# Reshaping a minibinder against a DotU domain protein

The binder covered a largely helical surface of its target, a type IV / VI secretion system DotU domain-containing protein. Aromatic and aliphatic side chains lay there among polar and charged ones, bordered by short loops. All structures and binding outcomes described here were computed, not measured.

Target sequence: MDIDELFELYRNEFLPAYSDLVGYIGDKPQQILIELENVVSHISQVFNPNVTPQEKDKNIEKACGHLIRATLDCYKLLWINIYEQLNIIKDDETTRKLGLNMSESIFLIKYQGLRKLAQEARRKEMVSIGLNPLASIDLYKEVVRVGNELIESKDEIKIKEIKSLKSFISTKEFIMGTAIGIFTGLISGYLLSLI

Starting binder, 92 residues: DDDLFSVFFFFASGDDDDDDDSFFFSRAIKSNGGGDDAFDNWRRLFRRWLRLLLEAAEERIAETDDSPLSRSLRQLRPMLLSLLDITSFDPF

Predicted structure:
Amino acid sequence: MDIDELFELYRNEFLPAYSDLVGYIGDKPQQILIELENVVSHISQVFNPNVTPQEKDKNIEKACGHLIRATLDCYKLLWINIYEQLNIIKDDETTRKLGLNMSESIFLIKYQGLRKLAQEARRKEMVSIGLNPLASIDLYKEVVRVGNELIESKDEIKIKEIKSLKSFISTKEFIMGTAIGIFTGLISGYLLSLI
Amino acid sequence: DDDLFSVFFFFASGDDDDDDDSFFFSRAIKSNGGGDDAFDNWRRLFRRWLRLLLEAAEERIAETDDSPLSRSLRQLRPMLLSLLDITSFDPF
Repeated sequence: MDIDELFELYRNEFLPAYSDLVGYIGDKPQQILIELENVVSHISQVFNPNVTPQEKDKNIEKACGHLIRATLDCYKLLWINIYEQLNIIKDDETTRKLGLNMSESIFLIKYQGLRKLAQEARRKEMVSIGLNPLASIDLYKEVVRVGNELIESKDEIKIKEIKSLKSFISTKEFIMGTAIGIFTGLISGYLLSLI
Repeated sequence: DDDLFSVFFFFASGDDDDDDDSFFFSRAIKSNGGGDDAFDNWRRLFRRWLRLLLEAAEERIAETDDSPLSRSLRQLRPMLLSLLDITSFDPF
């Protein structure tokens, strides 16, 4: 492993993952920045003329490890935020049943499949430690892709229209209940007056 | 006069088993007692170090012919520039 492979990992894996994360959440998470400091710290030792070639190779390996960890953390944070949004959709009966551009049943099937895929990505990450550190990244990319597809099925205009209609129906039911109560009271009062 | 280039060495992590502790983050905590101010101070220190490394890399590239060191430093430059953007206090 040489330093050119480190730079390729940064450009081709970390930067796309980080860019997607910041674009999604609108924030720069501090745990990612702390990992990047560790990457730079090890890279600086690679340029130290007083370290042996063996020490330079060790620092390159450690820098790559921190960078892979930072990349995985980007995808895990993306997944956490996507999962929170999907649970908001799933838990709102109006949105889930009436406010999607797909059927409720298709949404729930894909939601369940997505949870299984995220579990598989996590398992692959854990078994790949020390062997193939990039092995789980493709699975996490797929988790994010499918999660975004489900979020994008939400139709905010449709949801707004449906909630407006529900408010109107609830007002009609309240008016009817009030009218029935007044009528019942008038009848009861009349009957009492006869005796 | 390798003063700027030597900046690579002063703030680097030394031991693999203990490198989970950020040098700049630990220093920022000690200075401020922790909290949000400590993270902001760490971020300013890290950005300052990144600027020094970038300056040192550019100076060394100007001094060195087409060598493995010069080629590596030319790849380091865009990484440091992007890290300065990543660590900026702008939300994007």

Each step made several replacements in the current lead, the best binder so far, and was compared with that lead.

## Step 1

Ser22His, Leu53Ile, Leu73Arg and Ser88Ala were made together. Ser22 and Ser88 had hydrogen-bonded to target Glu37 and Lys28 respectively, Leu53 had grazed target Val40, and Leu73 had rested against target Phe47. The variant ranked far lower. His22 contacted target Glu37 and Asn38 without the hydrogen bond, Ala88 kept only its backbone bond, and Arg73 scarcely reached the target's Phe47 ring. Lost hydrogen bonds and poorer nonpolar packing may both have contributed.

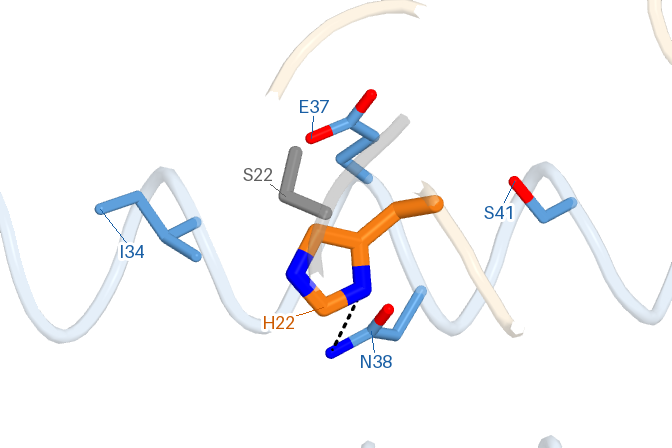
Ser22His near target Glu37 and Asn38, with the old side chain gray, the new one orange and target residues blue. Each close-up shows one of several predicted models, with close polar atoms joined by dashes; the text goes by what most predictions agree on, which may be fewer bonds.

## Step 2

Phe11Leu and Leu53Trp changed marginal contacts, Phe39Gly removed a ring from target Gln30, and Leu76Tyr altered a neighbor of target Phe7 and Phe47. The set was expected to reduce affinity. Trp53 and Tyr76 both met target Phe47, but the binder shifted, and its Ser22 and Phe24 lost their hydrogen bonds to target Glu37. The added bulk may have displaced it.

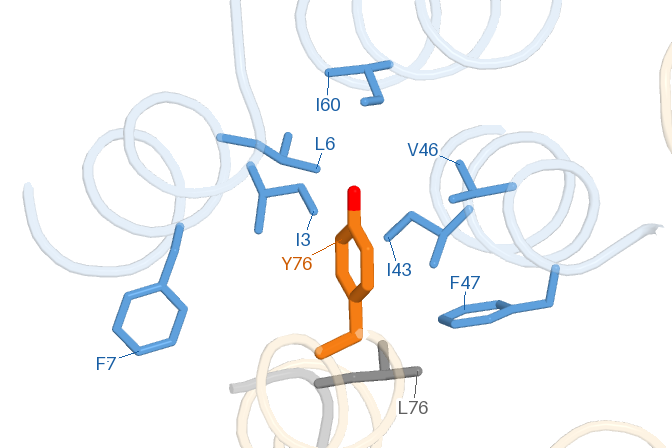
Leu76Tyr among target Ile3, Leu6, Ile43 and Phe47.

## Step 3

Phe25Tyr, Phe39Gln, Leu76Phe and Ile86Val came next. On the target, the old residues had respectively brushed Glu37, touched Gln30, bridged Phe7 and Phe47, and engaged Tyr18 and Lys28. This design ranked higher and became the current lead, carrying all four replacements forward.

Tyr25 reached target Gln30 and Ile34, while Gln39 kept its predecessor's contact. Phe76 added target Ile43, and Val86 made its backbone hydrogen bond to target Tyr18 instead of Lys28. Fuller coverage of nonpolar surface plausibly helped, although no single replacement could be credited.

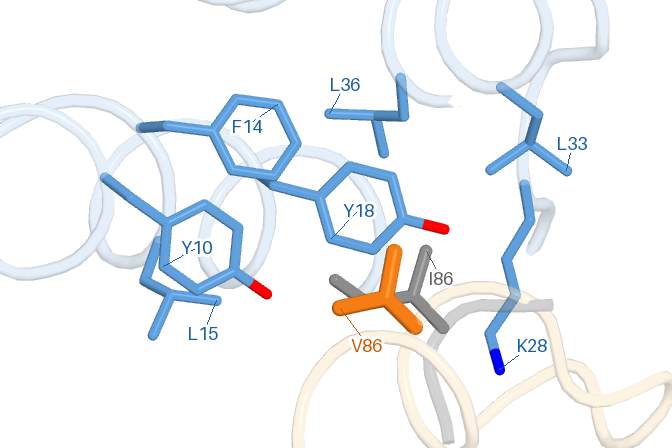
Ile86Val beside target Tyr18 and Lys28.

## Step 4

Phe9Lys replaced a helix 1 ring lying on target Phe47, Asn48 and Pro49, and Gln75Arg replaced a hydrogen-bond partner of target Asp4. The ranking hardly moved. Lys9 made no lasting contact, whereas Arg75 formed a salt bridge with target Asp4. A loss and a gain may have cancelled, or neither mattered much. The lead was retained.

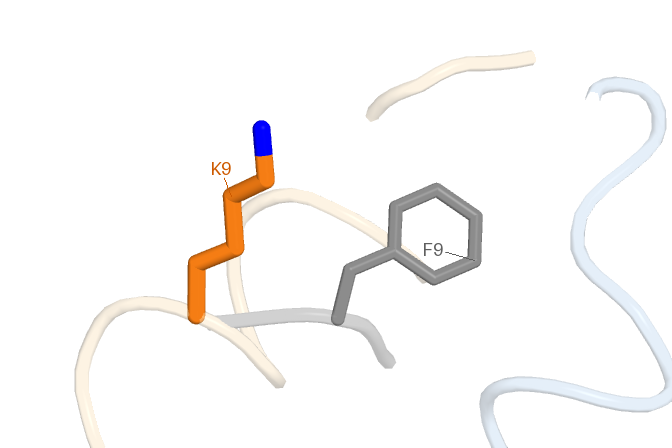
Phe9Lys, with the old binder laid onto the new pose and no target residue close enough to draw.

## Step 5

This step combined Arg43Glu, Ser72Thr, Met79Leu and Phe92Gln. Arg43 had touched target Leu33 near the like-charged Lys28, and Ser72 and Phe92 had met target Phe47 and Gly26 respectively. Met79 had nestled among target Phe7, Tyr10 and Ile43. A large reduction in affinity was predicted. The binder could not be placed reliably, so contacts offered no explanation. Any relief of charge repulsion was apparently outweighed.

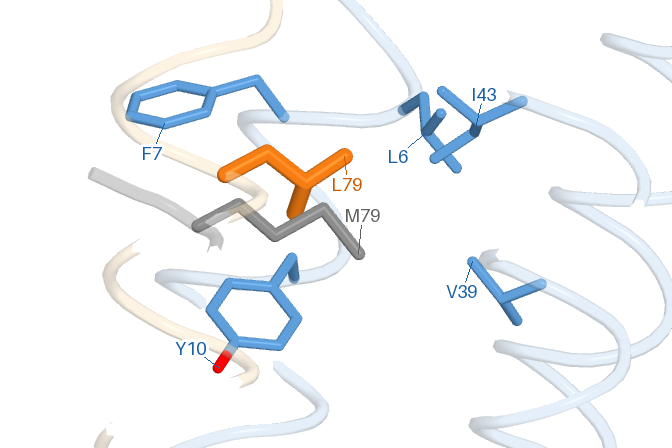
Met79Leu among target Phe7, Tyr10 and Ile43.

## Step 6

Phe8Tyr, Phe24Ile and Gln75Trp changed partners of target Ser44, Glu37 and Asp4 respectively. Phe46Val changed a helix 3 ring spanning target Leu36, Glu37 and Val40. The result ranked far below the lead, with no dependable binding geometry. Valine may have been too short to span that patch, but the other replacements were also possible causes.

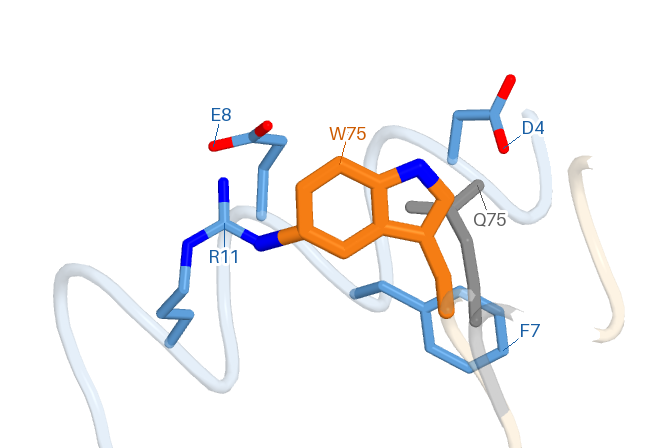
Gln75Trp near target Asp4, Phe7 and Arg11.

## Step 7

Two loop replacements followed, Asp16Glu and Phe92Asp. Asp16 had formed a salt bridge with target Lys58, and Phe92 had leaned on target Gly26. Predicted affinity was essentially unchanged, and neither was adopted. Both new residues lacked steady contacts, suggesting that these loop interactions contributed little, as is common where water competes for exposed groups.

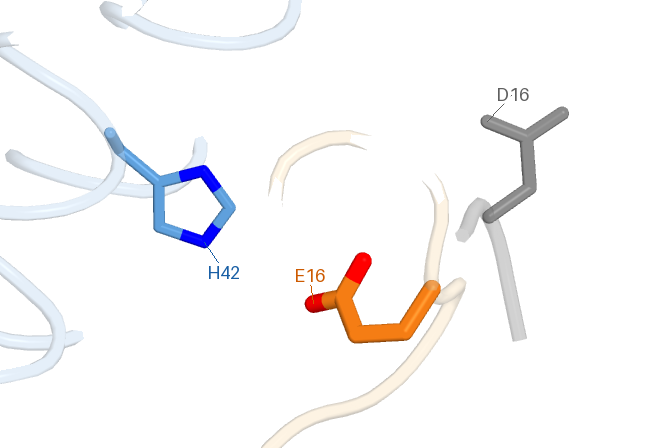
Asp16Glu near target His42, with the old binder laid onto the new pose.

## Step 8

Phe23Trp enlarged a ring that skimmed target Glu37, while Leu73Ala shortened a side chain on target Phe47. The pair ranked lower. Both new residues made only glancing contact. Elsewhere, Phe46 lost target Leu36 and Gln75 lost its hydrogen bond to target Asp4. Alanine probably covered the target's ring too poorly, even though binder Leu53 now touched it.

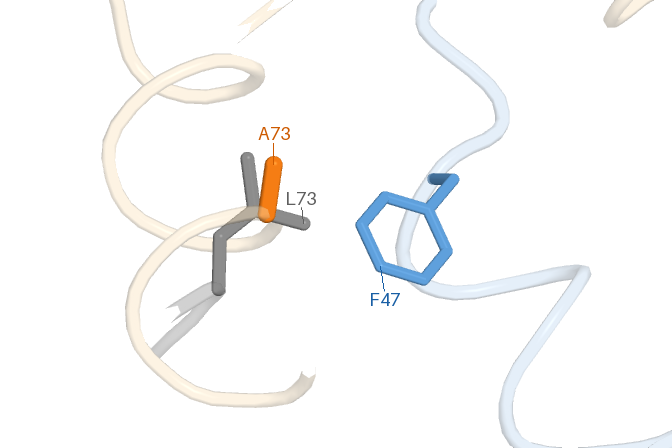
Leu73Ala opposite target Phe47.

## Step 9

Phe9Ser and Phe92Met removed rings that touched target loops. With them came Phe46Asn, over target Leu36, Glu37 and Val40, and Met79Phe, against target Phe7, Tyr10 and Ile43. Together they were expected to reduce affinity sharply. No trustworthy arrangement of the complex emerged. One possible cause was the small, polar Asn46 facing aliphatic side chains that could not satisfy its amide.

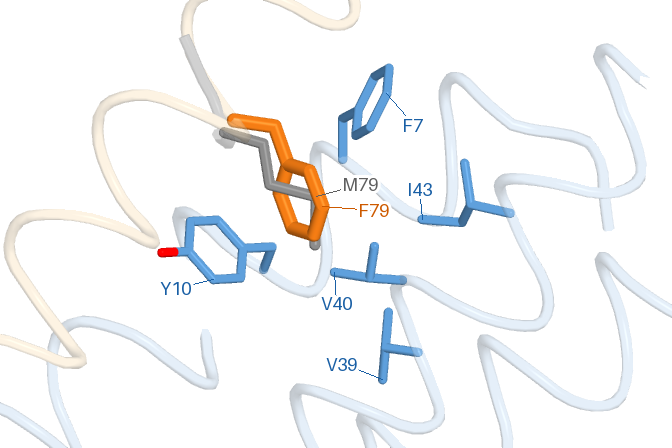
Met79Phe facing target Phe7, Tyr10 and Ile43.

## Step 10

Gln39Tyr and Phe46Arg both lay in helix 3, where Gln39 had touched target Gln30 and Phe46 had covered target Leu36, Glu37 and Val40. This variant ranked much lower, and its position on the target was uncertain. Arginine might have paired with the glutamate, but burying charge beside leucine and valine is costly. Steps 6 and 9 likewise hinted that position 46 needed a large nonpolar group.

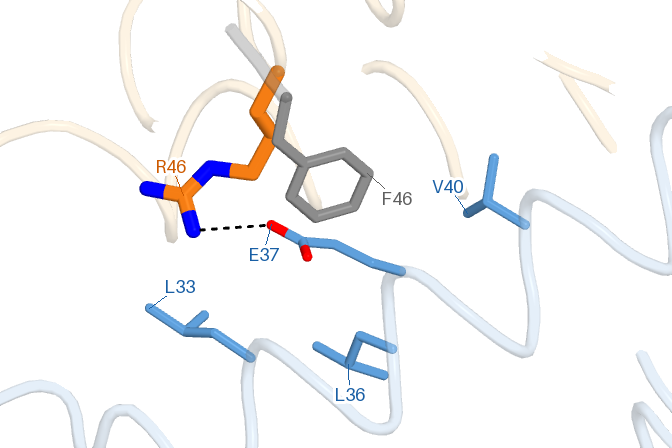
Phe46Arg over target Leu36, Glu37 and Val40.

## Step 11

Leu69Ala and Phe76Ala trimmed helix 4. Both old residues had contacted target Phe47, and Phe76 also met target Phe7 and Ile43. Expected affinity fell steeply. Ala69 lost steady contact, Ala76 no longer reached target Ile43, and Phe46 parted from target Leu36. Methyl groups probably left this hydrophobic patch underfilled.

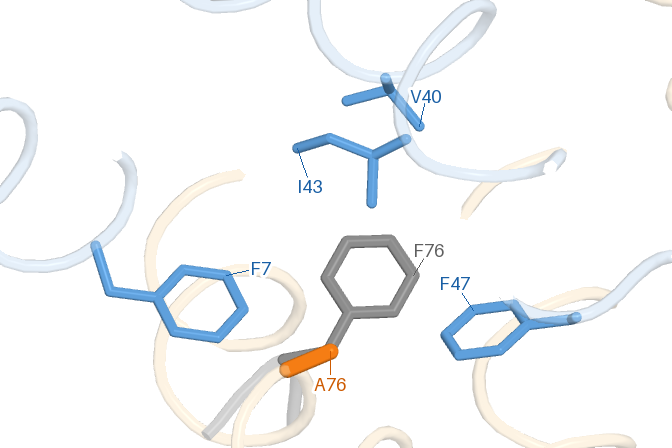
Phe76Ala among target Phe7, Ile43 and Phe47.

## Step 12

In helix 1, Phe5Trp changed a neighbor of target Phe47, and Phe8Val changed one of target Ser44. The design ranked about level with the lead, which stayed in place. Trp5 preserved the aromatic contact, while Val8 had no stable partner. The contact from position 8 therefore seemed dispensable, unless the larger Trp5 compensated.

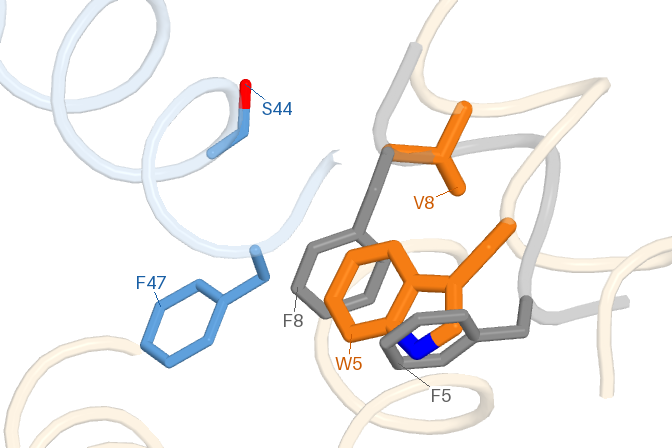
Phe5Trp and Phe8Val near target Ser44 and Phe47.

## Step 13

Trp49Asn replaced a helix 3 ring lying on target Val40 and Ser41. Asp90Ser changed a loop residue with a backbone hydrogen bond to target Lys28. The pair was expected to enhance affinity, and both were carried into a new lead.

Ser90 kept the backbone bond, but Asn49 made no persistent contact. Ser22 and Phe24 also lost their hydrogen bonds to target Glu37, and Phe9 left target Phe47. These losses did not explain the improvement.

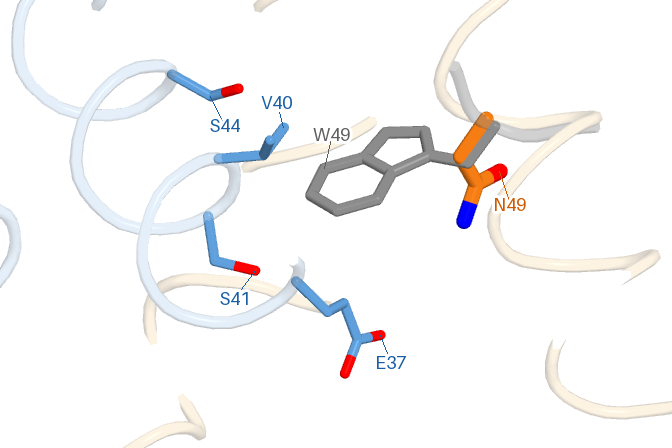
Trp49Asn beside target Val40 and Ser41.

## Step 14

Ala12Gly removed a methyl group from target Gln45. Gln39Phe, Phe76Leu and Val86Ile restored starting residues at positions touching target Gln30, the Phe7, Ile43 and Phe47 patch, and Tyr18 respectively. The combination ranked far lower.

Leu76 lost target Ile43, and the backbone bond from position 86 returned to target Lys28. Phe39 gained target Leu33 as Arg43 lost it. The result supported the choices of step 3, although Gly12 could also have loosened helix 1.

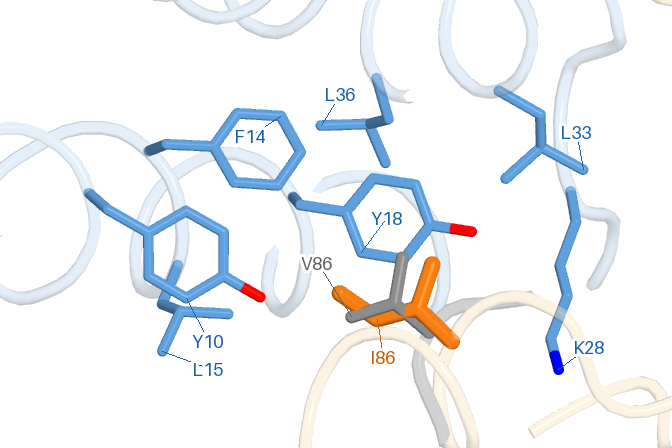
Val86Ile beside target Tyr18 and Lys28.

## Step 15

Phe9Tyr and Phe76Tyr added hydroxyls to rings on target Asn48 and the Phe7, Ile43 and Phe47 patch respectively. Asp15Glu lengthened a barely engaged loop residue, and Ser88Ile removed a hydroxyl bonded to target Lys28. Affinity was predicted to drop greatly, and no reliable complex was obtained. Burying the Tyr76 hydroxyl or losing that of Ser88 might have been responsible, consistent with steps 2 and 1.

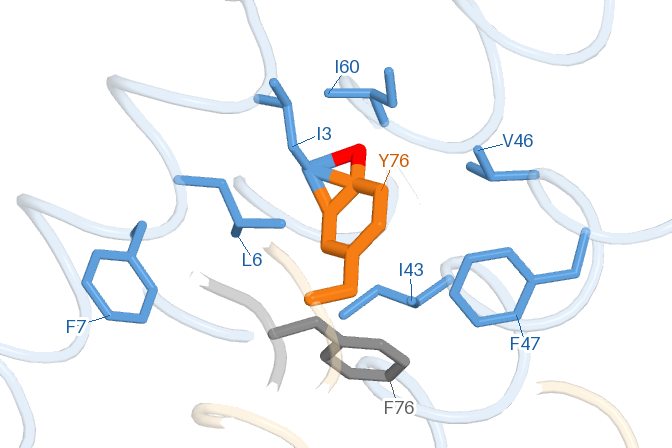
Phe76Tyr among target Phe7, Ile43 and Phe47.

## Step 16

Leu50Arg and Gln75Arg put positive charges where the old residues had touched target Val40 and Phe7 respectively. The design ranked far beneath the lead, and its binding mode was unresolved. Because Arg75 had been tolerated in step 4, albeit in another background, charge against the target's valine was the likelier cause.

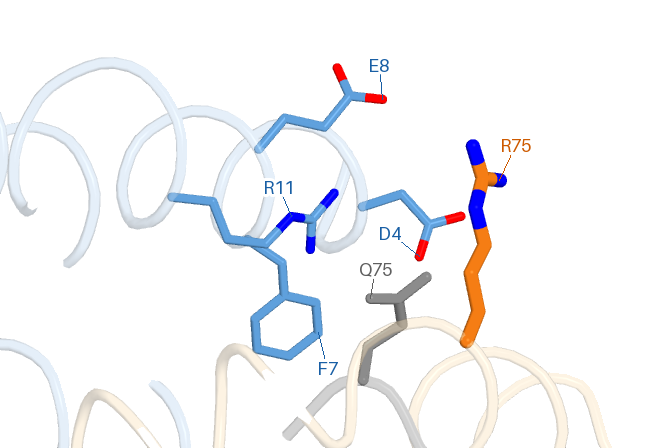
Gln75Arg near target Asp4, Phe7 and Arg11, with the variant laid onto the earlier design's pose.

## Step 17

Trp42His shrank a helix 3 ring spread over target Gln30, Leu33, Ile34 and Glu37. Met79Phe stiffened the side chain among target Phe7, Tyr10 and Ile43. These replacements were expected to reduce affinity. His42 hydrogen-bonded to target Gln30 and Glu37 but gave up the nonpolar packing, while Phe79 added target Val40. The new bonds may not have repaid the loss of tryptophan's broad face, or Phe79 may have fitted less comfortably than flexible methionine.

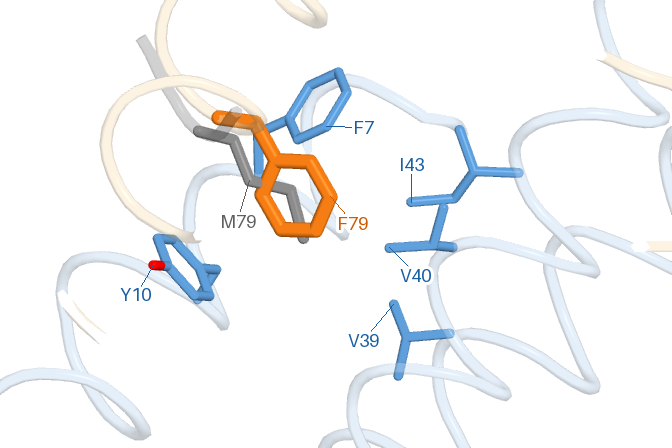
Met79Phe against target Phe7, Tyr10, Val40 and Ile43.

## Step 18

Ala12Leu, Asp16Glu, Asp21Tyr and Leu73Val were combined. Ala12 had touched target Gln45, Asp16 had no regular partner, Asp21 had formed a salt bridge with target Arg69, and Leu73 had met target Phe47. The ranking was about the same, leaving the lead unchanged. Leu12 engaged target Ser41, Glu16 only grazed the target, and Tyr21 lost the salt bridge. Unlike arginine or alanine earlier, Val73 stayed against target Phe47, suggesting that a branched nonpolar side chain sufficed.

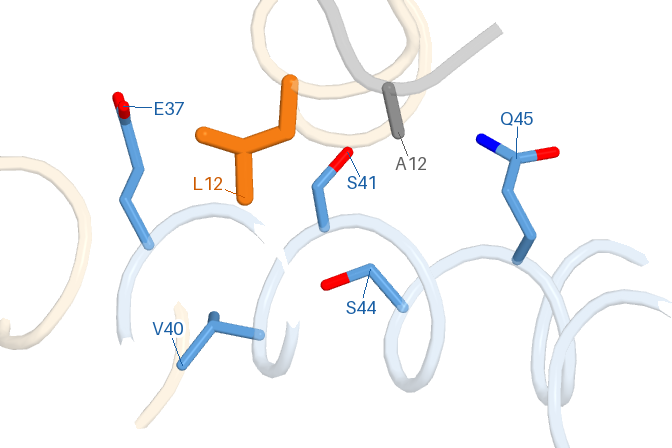
Ala12Leu near target Ser41 and Gln45.

## The resulting design

The lead from step 13 was best overall and ranked far higher than the start. It carried Phe25Tyr, Phe39Gln, Trp49Asn, Leu76Phe, Ile86Val and Asp90Ser.

Final sequence: DDDLFSVFFFFASGDDDDDDDSFFYSRAIKSNGGGDDAQDNWRRLFRRNLRLLLEAAEERIAETDDSPLSRSLRQFRPMLLSLLDVTSFSPF

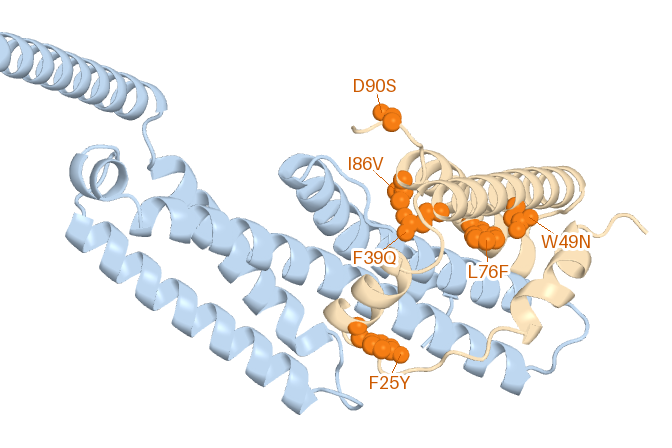
The final complex, with the target pale blue, the binder pale orange and side chains that differ from the start as orange spheres.

## What this target wants from a binder

The predictions favored a hydrophobic face built from binder helices 3 and 4, although grouped replacements left each position's role an inference. In helix 3, that meant broad aromatics at position 42, over target Leu33 and Ile34, and position 46, over target Leu36 and Val40, supported by Leu50. In helix 4, it meant Phe76 across target Phe7, Ile43 and Phe47, flexible Met79 beside target Tyr10, and branched aliphatic residues at 69 and 73 against target Phe47. Further along, the favored designs placed Val86 on target Tyr18 and kept the hydrogen bonds from Ser88 to target Lys28.

Binder positions 8, 9, 16, 21 and 92 appeared more tolerant, and position 49 did not need a large ring. The predictions argued against shrinking the central side chains at 42, 46 and 76, or introducing charged or polar groups where the binder covered the target's nonpolar patches.